# Side-chain replacements in a nanobody against a SPOR domain-containing protein

An arginine projects from a helix of the target, a SPOR domain-containing protein from Bacteroidota, in a site that also takes in a neighbouring strand and loop. All structures and outcomes described here were computed, so the rankings reflect predicted interface quality and not measured affinity.

Target sequence: MEIYASYSSDSEYYTIQVGFGTYQRAENLKSQVDVDFPGWNSKIVFDSPTYRVHVGKFKTKLEAERRFIEVRQKYPASLLLRPEKSLR

Starting nanobody: EVQLQASGGGLVQAGGSLRLSCAASGSISKYQLLAWYRQSPGKERELVAKSLSGTITYADSVKGRFTISNDAAKNTVDLQMNSLKPEDTAVYYCNADNLRGAGPSDSEGEVWGQGTQVTVSS

Computed backbone of the complex, before any changes:
Amino acid sequence: MEIYASYSSDSEYYTIQVGFGTYQRAENLKSQVDVDFPGWNSKIVFDSPTYRVHVGKFKTKLEAERRFIEVRQKYPASLLLRPEKSLR
Amino acid sequence: EVQLQASGGGLVQAGGSLRLSCAASGSISKYQLLAWYRQSPGKERELVAKSLSGTITYADSVKGRFTISNDAAKNTVDLQMNSLKPEDTAVYYCNADNLRGAGPSDSEGEVWGQGTQVTVSS
Repeated sequence: MEIYASYSSDSEYYTIQVGFGTYQRAENLKSQVDVDFPGWNSKIVFDSPTYRVHVGKFKTKLEAERRFIEVRQKYPASLLLRPEKSLR
Repeated sequence: EVQLQASGGGLVQAGGSLRLSCAASGSISKYQLLAWYRQSPGKERELVAKSLSGTITYADSVKGRFTISNDAAKNTVDLQMNSLKPEDTAVYYCNADNLRGAGPSDSEGEVWGQGTQVTVSS
């Protein structure tokens, strides 16, 4: 099952939101994500009133969907985020 | 559902020691975060010590004096507090978080114990 959400960034890449919460929870989550997916980009993004943790930076939908399957195995509530101007 | 029960608080003279224990009603092995926080009246709750997948972090104010550890026999997370100071007076809370189950922060994955009062007299 594909789950897509959009985010309001200028970026031209797909990413995966693995969770959210207070800033403190987001920092702990990002640290755990860095252990679970070493070498993947991760960052905390403020999306009022919560802090979101994103992992991965994928240029194509196909690669993003493949990596999303891996992420969902450890983070079942994760969402695949696409840029507003995604490829068709 | 796991419940956490903190105990071991009390009144102690400055320079003394206390050991806090946080007992879980079920397995804590699924939790990546195990932590102790404290809150003094009129102040924000602050991190004291955490174990995040085995990596231990302490607040600067307690380094060298406090030790977080697991007691494997009892499924507990303990906080050994040595060289206690009046400024350590607070309600201490234990916390566990299944970060990989990351839904809404307060209702899924994260659990808090009831507080235990620590009072350090000068």

Residues are numbered sequentially along each chain, without an antibody numbering scheme. At the start, the binder's CDR3 formed salt bridges from Asp97 to target Arg25 and from Arg100 to target Asp36, while Leu99 lay against target Asn28 and Leu29. CDR1 and CDR2 met the target helix at Asn28, Ser31 and Gln32, and framework Tyr37 hydrogen-bonded to target Gln24. Each round modified the working design, meaning the best design up to that point, and was compared with it.

## Round 1: Leu99 to Thr and Arg100 to Tyr

Replacing Leu99 with Thr and Arg100 with Tyr in CDR3 made predicted affinity fall sharply. The original pair had touched target Asn28, Leu29, Asp36 and Tyr75, but the variant could not be placed reliably. Threonine offers less nonpolar surface and tyrosine has no positive charge, so either might have contributed.

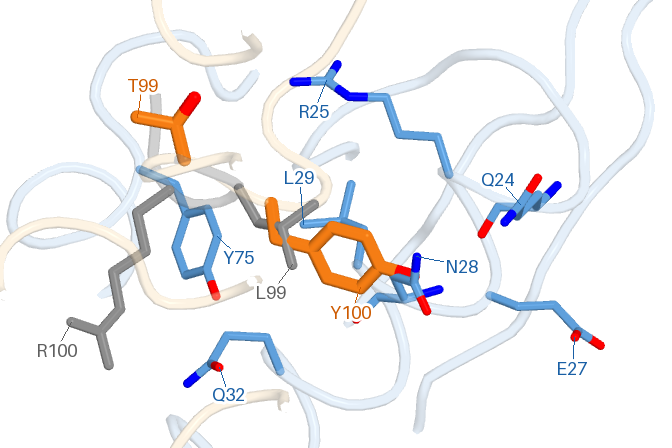
Leu99 to Thr and Arg100 to Tyr are overlaid on the earlier pose near target Asn28, Leu29 and Tyr75, with old side chains gray, new ones orange and target residues blue. In every panel, a dashed line is a polar contact in that particular model; the text counts only contacts that most of the models share.

## Round 2: Asp97 to Lys and Pro104 to Arg

The CDR3 replacements Asp97 to Lys and Pro104 to Arg ranked far lower. No dependable pose emerged. Asp97 had paired with target Arg25 and Pro104 had grazed it, so the new positive charges were plausibly repelled.

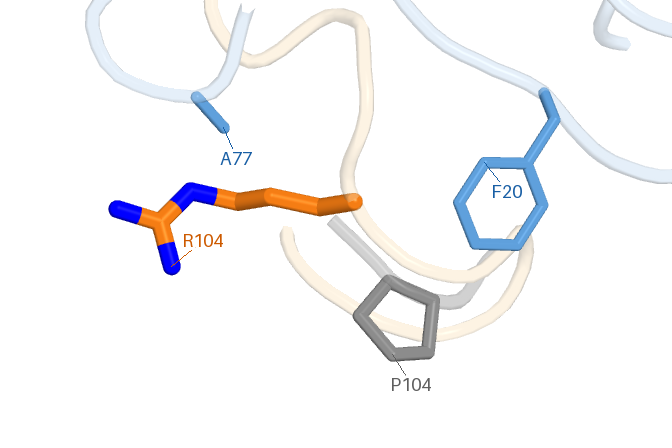
Pro104 to Arg is overlaid on the earlier pose beside target Phe20 and Ala77.

## Round 3: Arg100 to Leu and Glu108 to Asp

Predicted affinity decreased with Arg100 to Leu and Glu108 to Asp, both in CDR3. Leucine still rested on target Tyr75 but gave up the salt bridge to target Asp36, while position 108 had no lasting contact before or after. New backbone hydrogen bonds to target Arg25 and Phe20 apparently did not compensate.

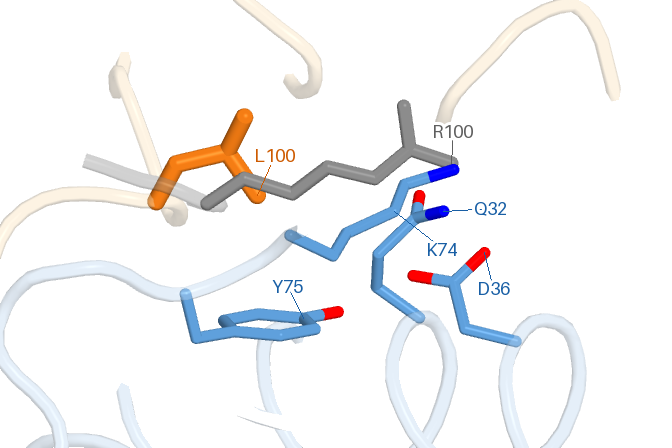
Arg100 to Leu is shown among target Gln32, Asp36, Lys74 and Tyr75.

## Round 4: Leu33 to Pro and Leu52 to Ile

Changing Leu33 to Pro in CDR1 and Leu52 to Ile in CDR2 was predicted to be very harmful. Both leucines had touched target Asn28, and the variant had no credible placement. Proline restricts the backbone and removes an amide hydrogen, making it the likelier cause, though it was not tested alone.

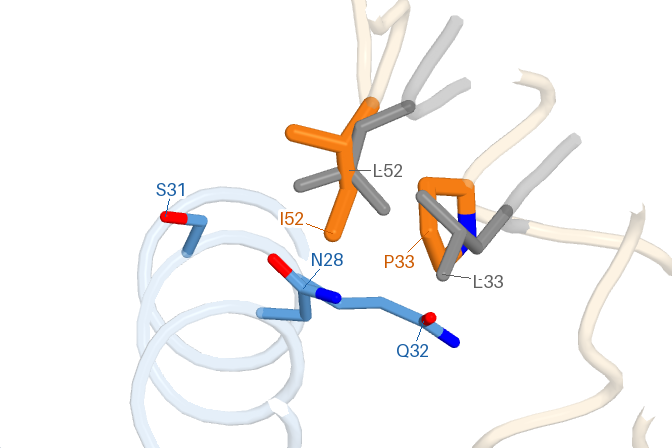
Leu33 to Pro and Leu52 to Ile appear with target Asn28, Ser31 and Gln32.

## Round 5: Arg100 to Leu and Glu108 to Leu

Arg100 to Leu, now with Glu108 to Leu, ranked lower. Leu100 again kept target Tyr75 and lost target Asp36, CDR3 gained backbone hydrogen bonds, and residue 108 stayed disengaged. Similar results with such different residues at 108 pointed to the leucine at 100.

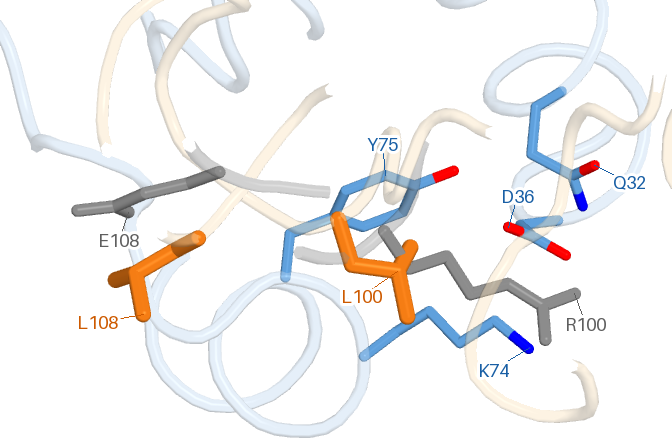
Arg100 to Leu and Glu108 to Leu are drawn with target Asp36 and Tyr75.

## Round 6: Gln32 to Leu and Asn98 to Gly

With its own Gln32 changed to Leu in CDR1 and Asn98 to Gly in CDR3, the nanobody was less likely to bind, by the model. Leu32 still lay against the target's Gln32, whereas Gly98 lost a faint contact with target Arg25. Glycine may have loosened the loop, but the contacts, which included gains at binder positions 100 and 101, did not explain the decline.

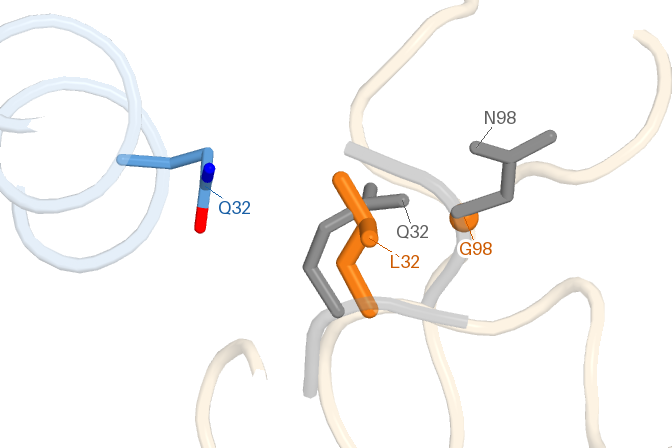
Binder Gln32 to Leu and Asn98 to Gly are shown with the target's Gln32.

## Round 7: Lys50 to Arg and Ala102 to Tyr

Predicted affinity fell with Lys50 to Arg in CDR2 and Ala102 to Tyr in CDR3. Arginine preserved the hydrogen bond to target Asn28. Ala102 had grazed target Arg25 and Ala77, and tyrosine only brushed Ala77 and the target strand from Val18 to Phe20, so the added bulk seemed to gain little.

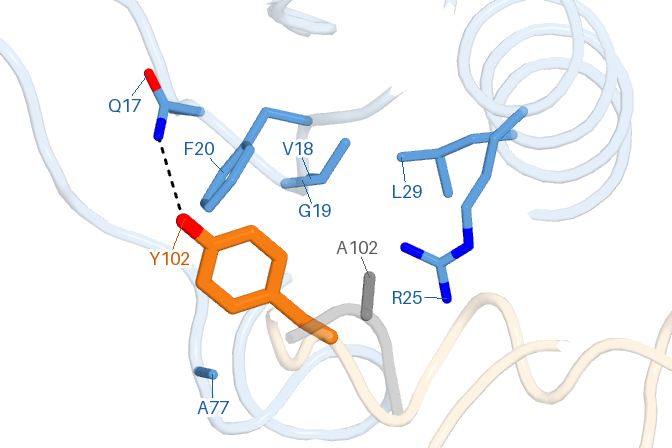
Ala102 to Tyr appears beside target Val18, Gly19, Phe20 and Ala77.

## Round 8: Leu99 to Val and Gly103 to Arg

Together, Leu99 to Val and Gly103 to Arg in CDR3 were predicted to be harmful. Valine kept target Leu29 but traded target Asn28 for Gln32. Arg103 reached target Ala77, while binder Tyr37 lost its packing against target Gln24. The shorter valine may have fitted the helix less well.

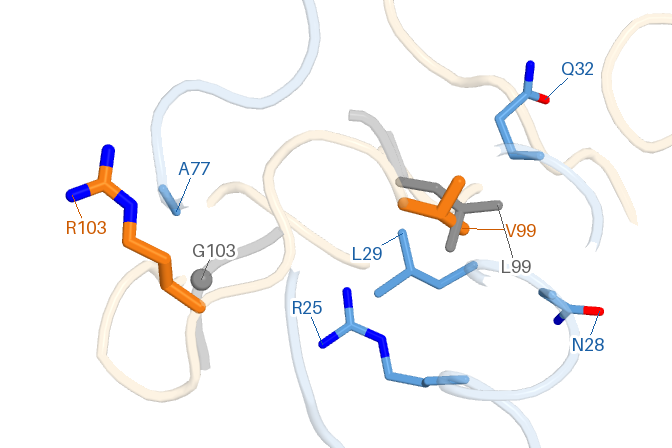
Leu99 to Val and Gly103 to Arg are shown with target Asn28, Leu29, Gln32 and Ala77.

## Round 9: Asp97 to Glu and Leu99 to Tyr

The variant carrying Asp97 to Glu and Leu99 to Tyr ranked far lower. Its position on the target was uncertain. Glutamate kept the charge suited to target Arg25, so its extra length, or a bulky ring against target Asn28 and Leu29, may have spoiled the fit.

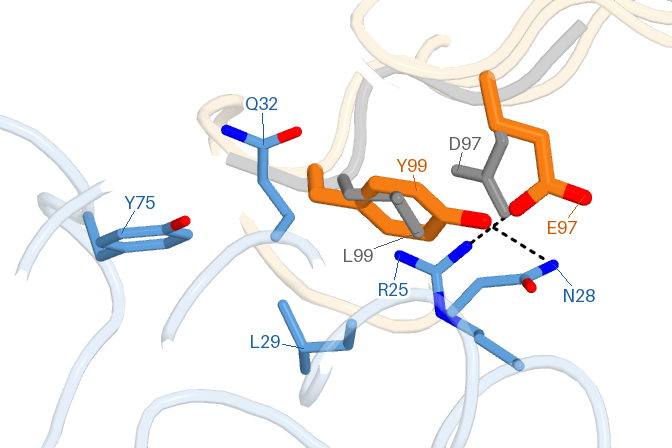
Asp97 to Glu and Leu99 to Tyr are drawn with target Arg25, Asn28 and Leu29.

## Round 10: Leu33 to Ile and Gly101 to Val

Predicted affinity rose with Leu33 to Ile in CDR1 and Gly101 to Val in CDR3, and both entered the working design. Ile33 retained the contact with target Asn28. Where glycine had made no stable contact, the Val101 backbone hydrogen-bonded to target Arg25. That arginine also gained a bond to the binder's Asn98 backbone and packing from Leu99, and binder Ala102 paired backbone to backbone with target Phe20. Binder Tyr37, however, let go of target Gln24.

Valine, being less flexible than glycine, may have steadied CDR3. Neither replacement was isolated, and similar backbone bonds had not sufficed in rounds 3 and 5.

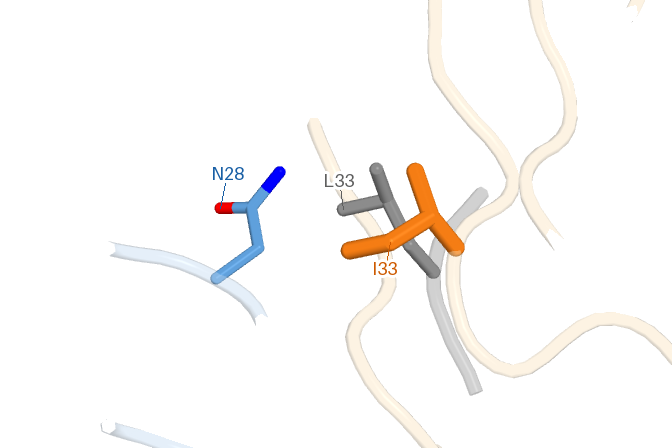
Leu33 to Ile is shown beside target Asn28.

## Round 11: Leu99 to Ile and Arg100 to Gln

Leu99 to Ile with Arg100 to Gln was predicted to be strongly harmful. No trustworthy pose remained. Glutamine could not supply the salt bridge to target Asp36, and isoleucine, branching nearer the backbone, may have sat poorly among target Arg25, Asn28 and Leu29.

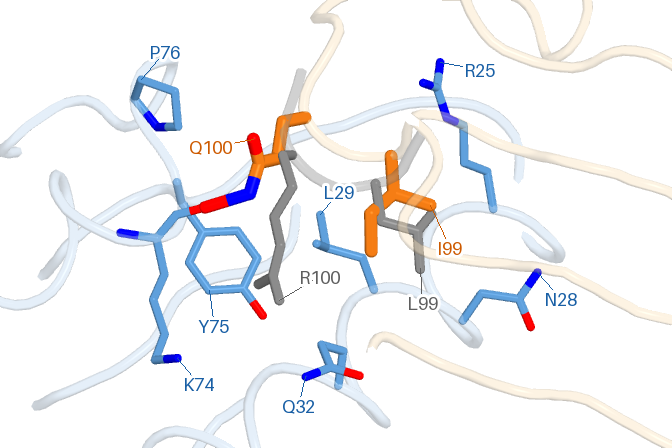
Leu99 to Ile and Arg100 to Gln appear with target Arg25, Asn28, Leu29 and Tyr75.

## Round 12: Asp97 to Tyr and Pro104 to Phe

A large decrease in predicted affinity followed Asp97 to Tyr and Pro104 to Phe. The salt bridge to target Arg25 gave way to a glancing contact. Proline had covered target Phe20, Gly21 and Arg25, whereas phenylalanine met only Phe20. Backbone bonds from binder Asn98 to target Arg25 and from Ala102 to target Phe20 also disappeared, suggesting a displaced loop.

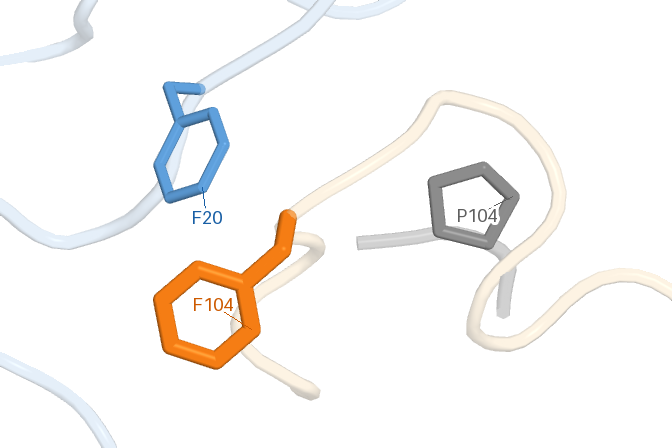
Pro104 to Phe is shown at target Phe20, with the old binder overlaid on the new pose.

## Round 13: Asp97 to Tyr and Ala102 to Tyr

Combining Asp97 to Tyr with Ala102 to Tyr made binding much less likely, by the model. Tyr102 kept the backbone bond to target Phe20 and spread across target Gln17 to Phe20 and Ala77 to Leu79. Tyr97 offered target Arg25 only a hydrogen bond, and binder Asn98 and Leu99 lost their hold on that arginine. Broader packing apparently could not replace the charge pair and its surroundings.

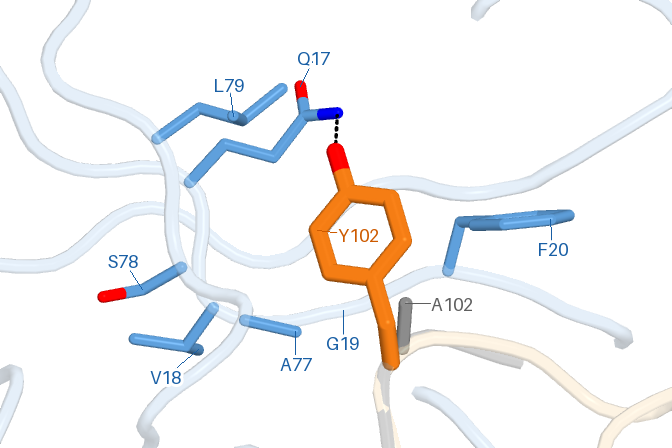
Ala102 to Tyr is drawn with target Gln17 to Phe20 and Ala77 to Leu79.

## Round 14: Leu99 to Ser and Pro104 to Arg

With Leu99 to Ser and Pro104 to Arg, the design ranked far lower. It could not be positioned with confidence. Serine presumably gave up leucine's nonpolar packing on the helix, while arginine put a like charge where proline had rested against target Arg25.

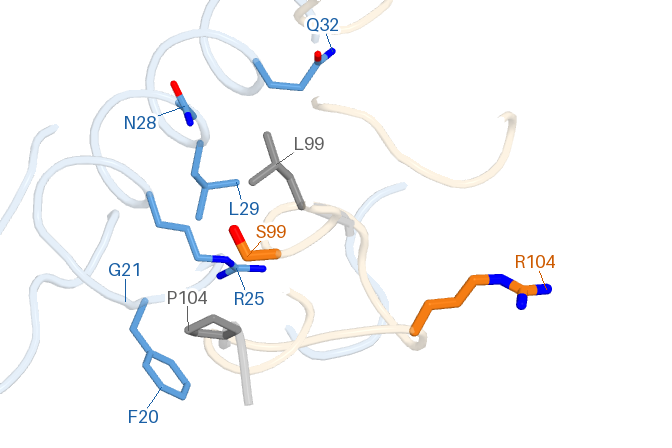
Leu99 to Ser and Pro104 to Arg are overlaid on the earlier pose near target Phe20, Arg25 and Leu29.

## Round 15: Arg100 to Tyr and Gly103 to Ser

Arg100 to Tyr and Gly103 to Ser increased predicted affinity, and both were carried into the working design. Arginine had paired with target Asp36 at the cost of lying near the positive target Lys74. Neutral tyrosine hydrogen-bonded to target Gln32 and Asp36 and packed against both, as well as target Lys74 and Tyr75, plausibly keeping a polar link without the repulsion. Ser103 settled against target Phe20, which glycine had only grazed, as Ala102 lost its packing there. Binder Tyr37 regained its bond to target Gln24.

The credit could not be divided. The result did cast suspicion on Thr99 in round 1, although that variant had a different background.

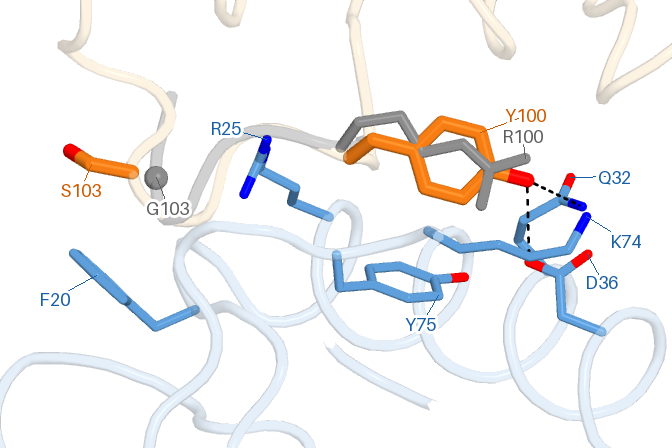
Arg100 to Tyr and Gly103 to Ser appear with target Phe20, Gln32, Asp36, Lys74 and Tyr75.

## Round 16: Leu99 to Met and Tyr100 to His

Predicted affinity fell steeply with Leu99 to Met and Tyr100 to His. Methionine kept leucine's partners and added target Gln32. Histidine still bonded to target Asp36 but no longer packed against it, and lost target Gln32 altogether. The smaller ring may have filled the site less well, though these modest changes did not fully explain so large a fall.

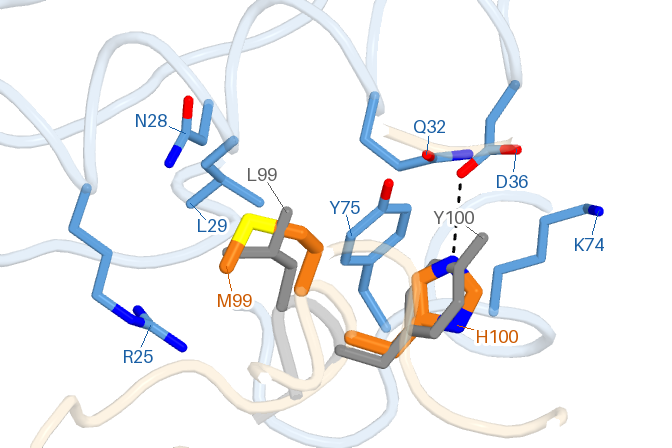
Leu99 to Met and Tyr100 to His are shown with target Leu29, Gln32, Asp36 and Tyr75.

## Round 17: Val101 to Tyr and Pro104 to Trp

Replacing Val101 with Tyr and Pro104 with Trp was predicted to be very harmful. Residue 101 kept its backbone bond to target Arg25, but tryptophan retained only target Phe20 among proline's partners. Binder Ala102 lost its bonds to target Phe20 and Arg25, and Tyr37 its bond to target Gln24. As in round 12, a large ring at 104 may have distorted the loop.

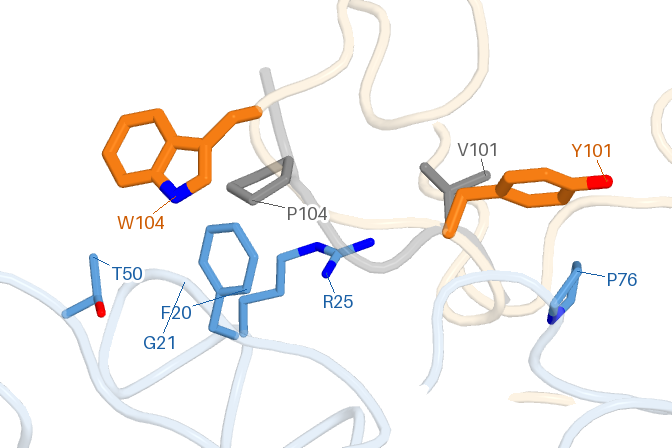
Val101 to Tyr and Pro104 to Trp are drawn with target Phe20, Gly21, Arg25 and Pro76.

## Round 18: Ala102 to Tyr and Ser103 to Tyr

Ala102 to Tyr with Ser103 to Tyr was predicted to be harmless, ranking about level, and the working design was retained. Tyr103 lay against target Phe20 as serine had. Tyr102 bonded to target Gln17 and covered the target strand and Ala77 to Leu79, but alanine's backbone bonds were lost and binder Pro104 left target Gly21. Gains and losses seemed to cancel.

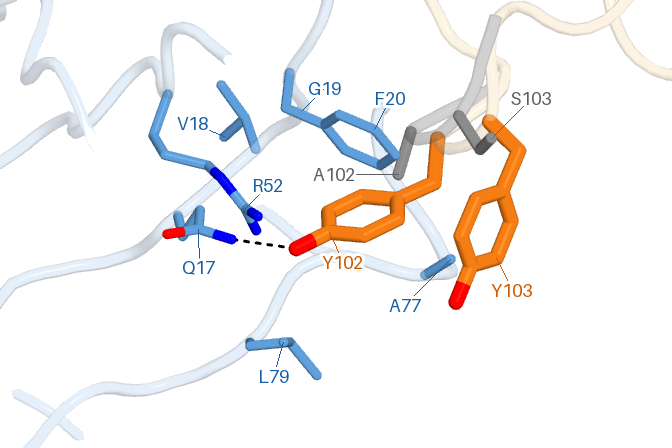
Ala102 to Tyr and Ser103 to Tyr appear with target Gln17, Phe20, Ala77 and Leu79.

## Round 19: Lys50 to His and Tyr100 to Trp

Lys50 to His and Tyr100 to Trp left the nanobody far less likely to bind, by the model. No reliable complex was obtained. Histidine may have been too short to reach target Asn28 from CDR2, and the larger tryptophan lacked tyrosine's hydroxyl for bonding near target Gln32 and Asp36.

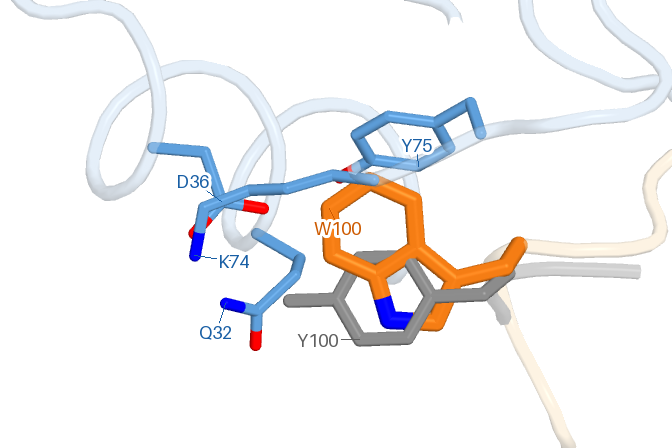
Tyr100 to Trp is overlaid on the earlier pose among target Gln32, Asp36, Lys74 and Tyr75.

## The resulting design and the target's preferences

The best design overall came from round 15 and ranked higher than the start, with a confidently predicted interface. It carried Leu33 to Ile, Arg100 to Tyr, Gly101 to Val and Gly103 to Ser.

Final sequence: EVQLQASGGGLVQAGGSLRLSCAASGSISKYQILAWYRQSPGKERELVAKSLSGTITYADSVKGRFTISNDAAKNTVDLQMNSLKPEDTAVYYCNADNLYVASPSDSEGEVWGQGTQVTVSS

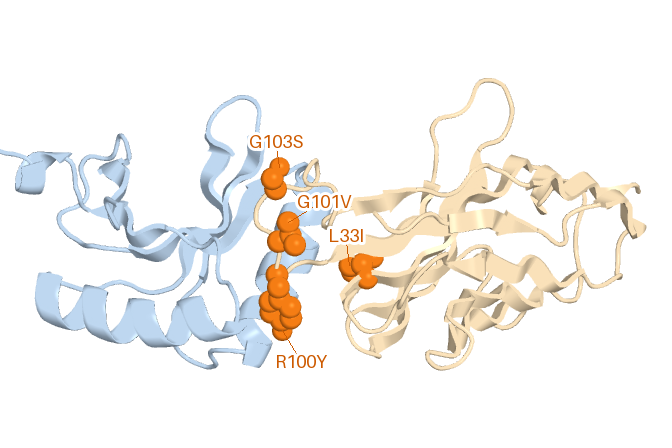
The whole final complex is shown with the target pale blue, the binder pale orange and the side chains that differ from the start as orange spheres.

The predictions favored a CDR3 fitted around target Arg25, with a short acidic Asp97 for the salt bridge, Leu99 against the helix, and a compact Pro104 against target Phe20 and Gly21. Binder Asn98, Val101 and Ala102 held the arginine through their backbones. At 100, they favored tyrosine, a neutral ring able to hydrogen-bond to target Gln32 and Asp36, alongside Ser103 on target Phe20. Outside CDR3, nonpolar Ile33 and hydrogen-bonding Lys50 engaged target Asn28, supported by Tyr37 and Ser53 along the same target helix.

The predictions disfavored every variant that replaced Asp97, Leu99 or Pro104, even conservatively, and those with Leu, Gln, His or Trp at 100. Added aromatic bulk at 102 and 103 was at best neutral. Because replacements always came in pairs, these preferences remain inferences, but they point toward preserving the charge pair and close fit at target Arg25 and avoiding bulk or positive charge that might disturb them.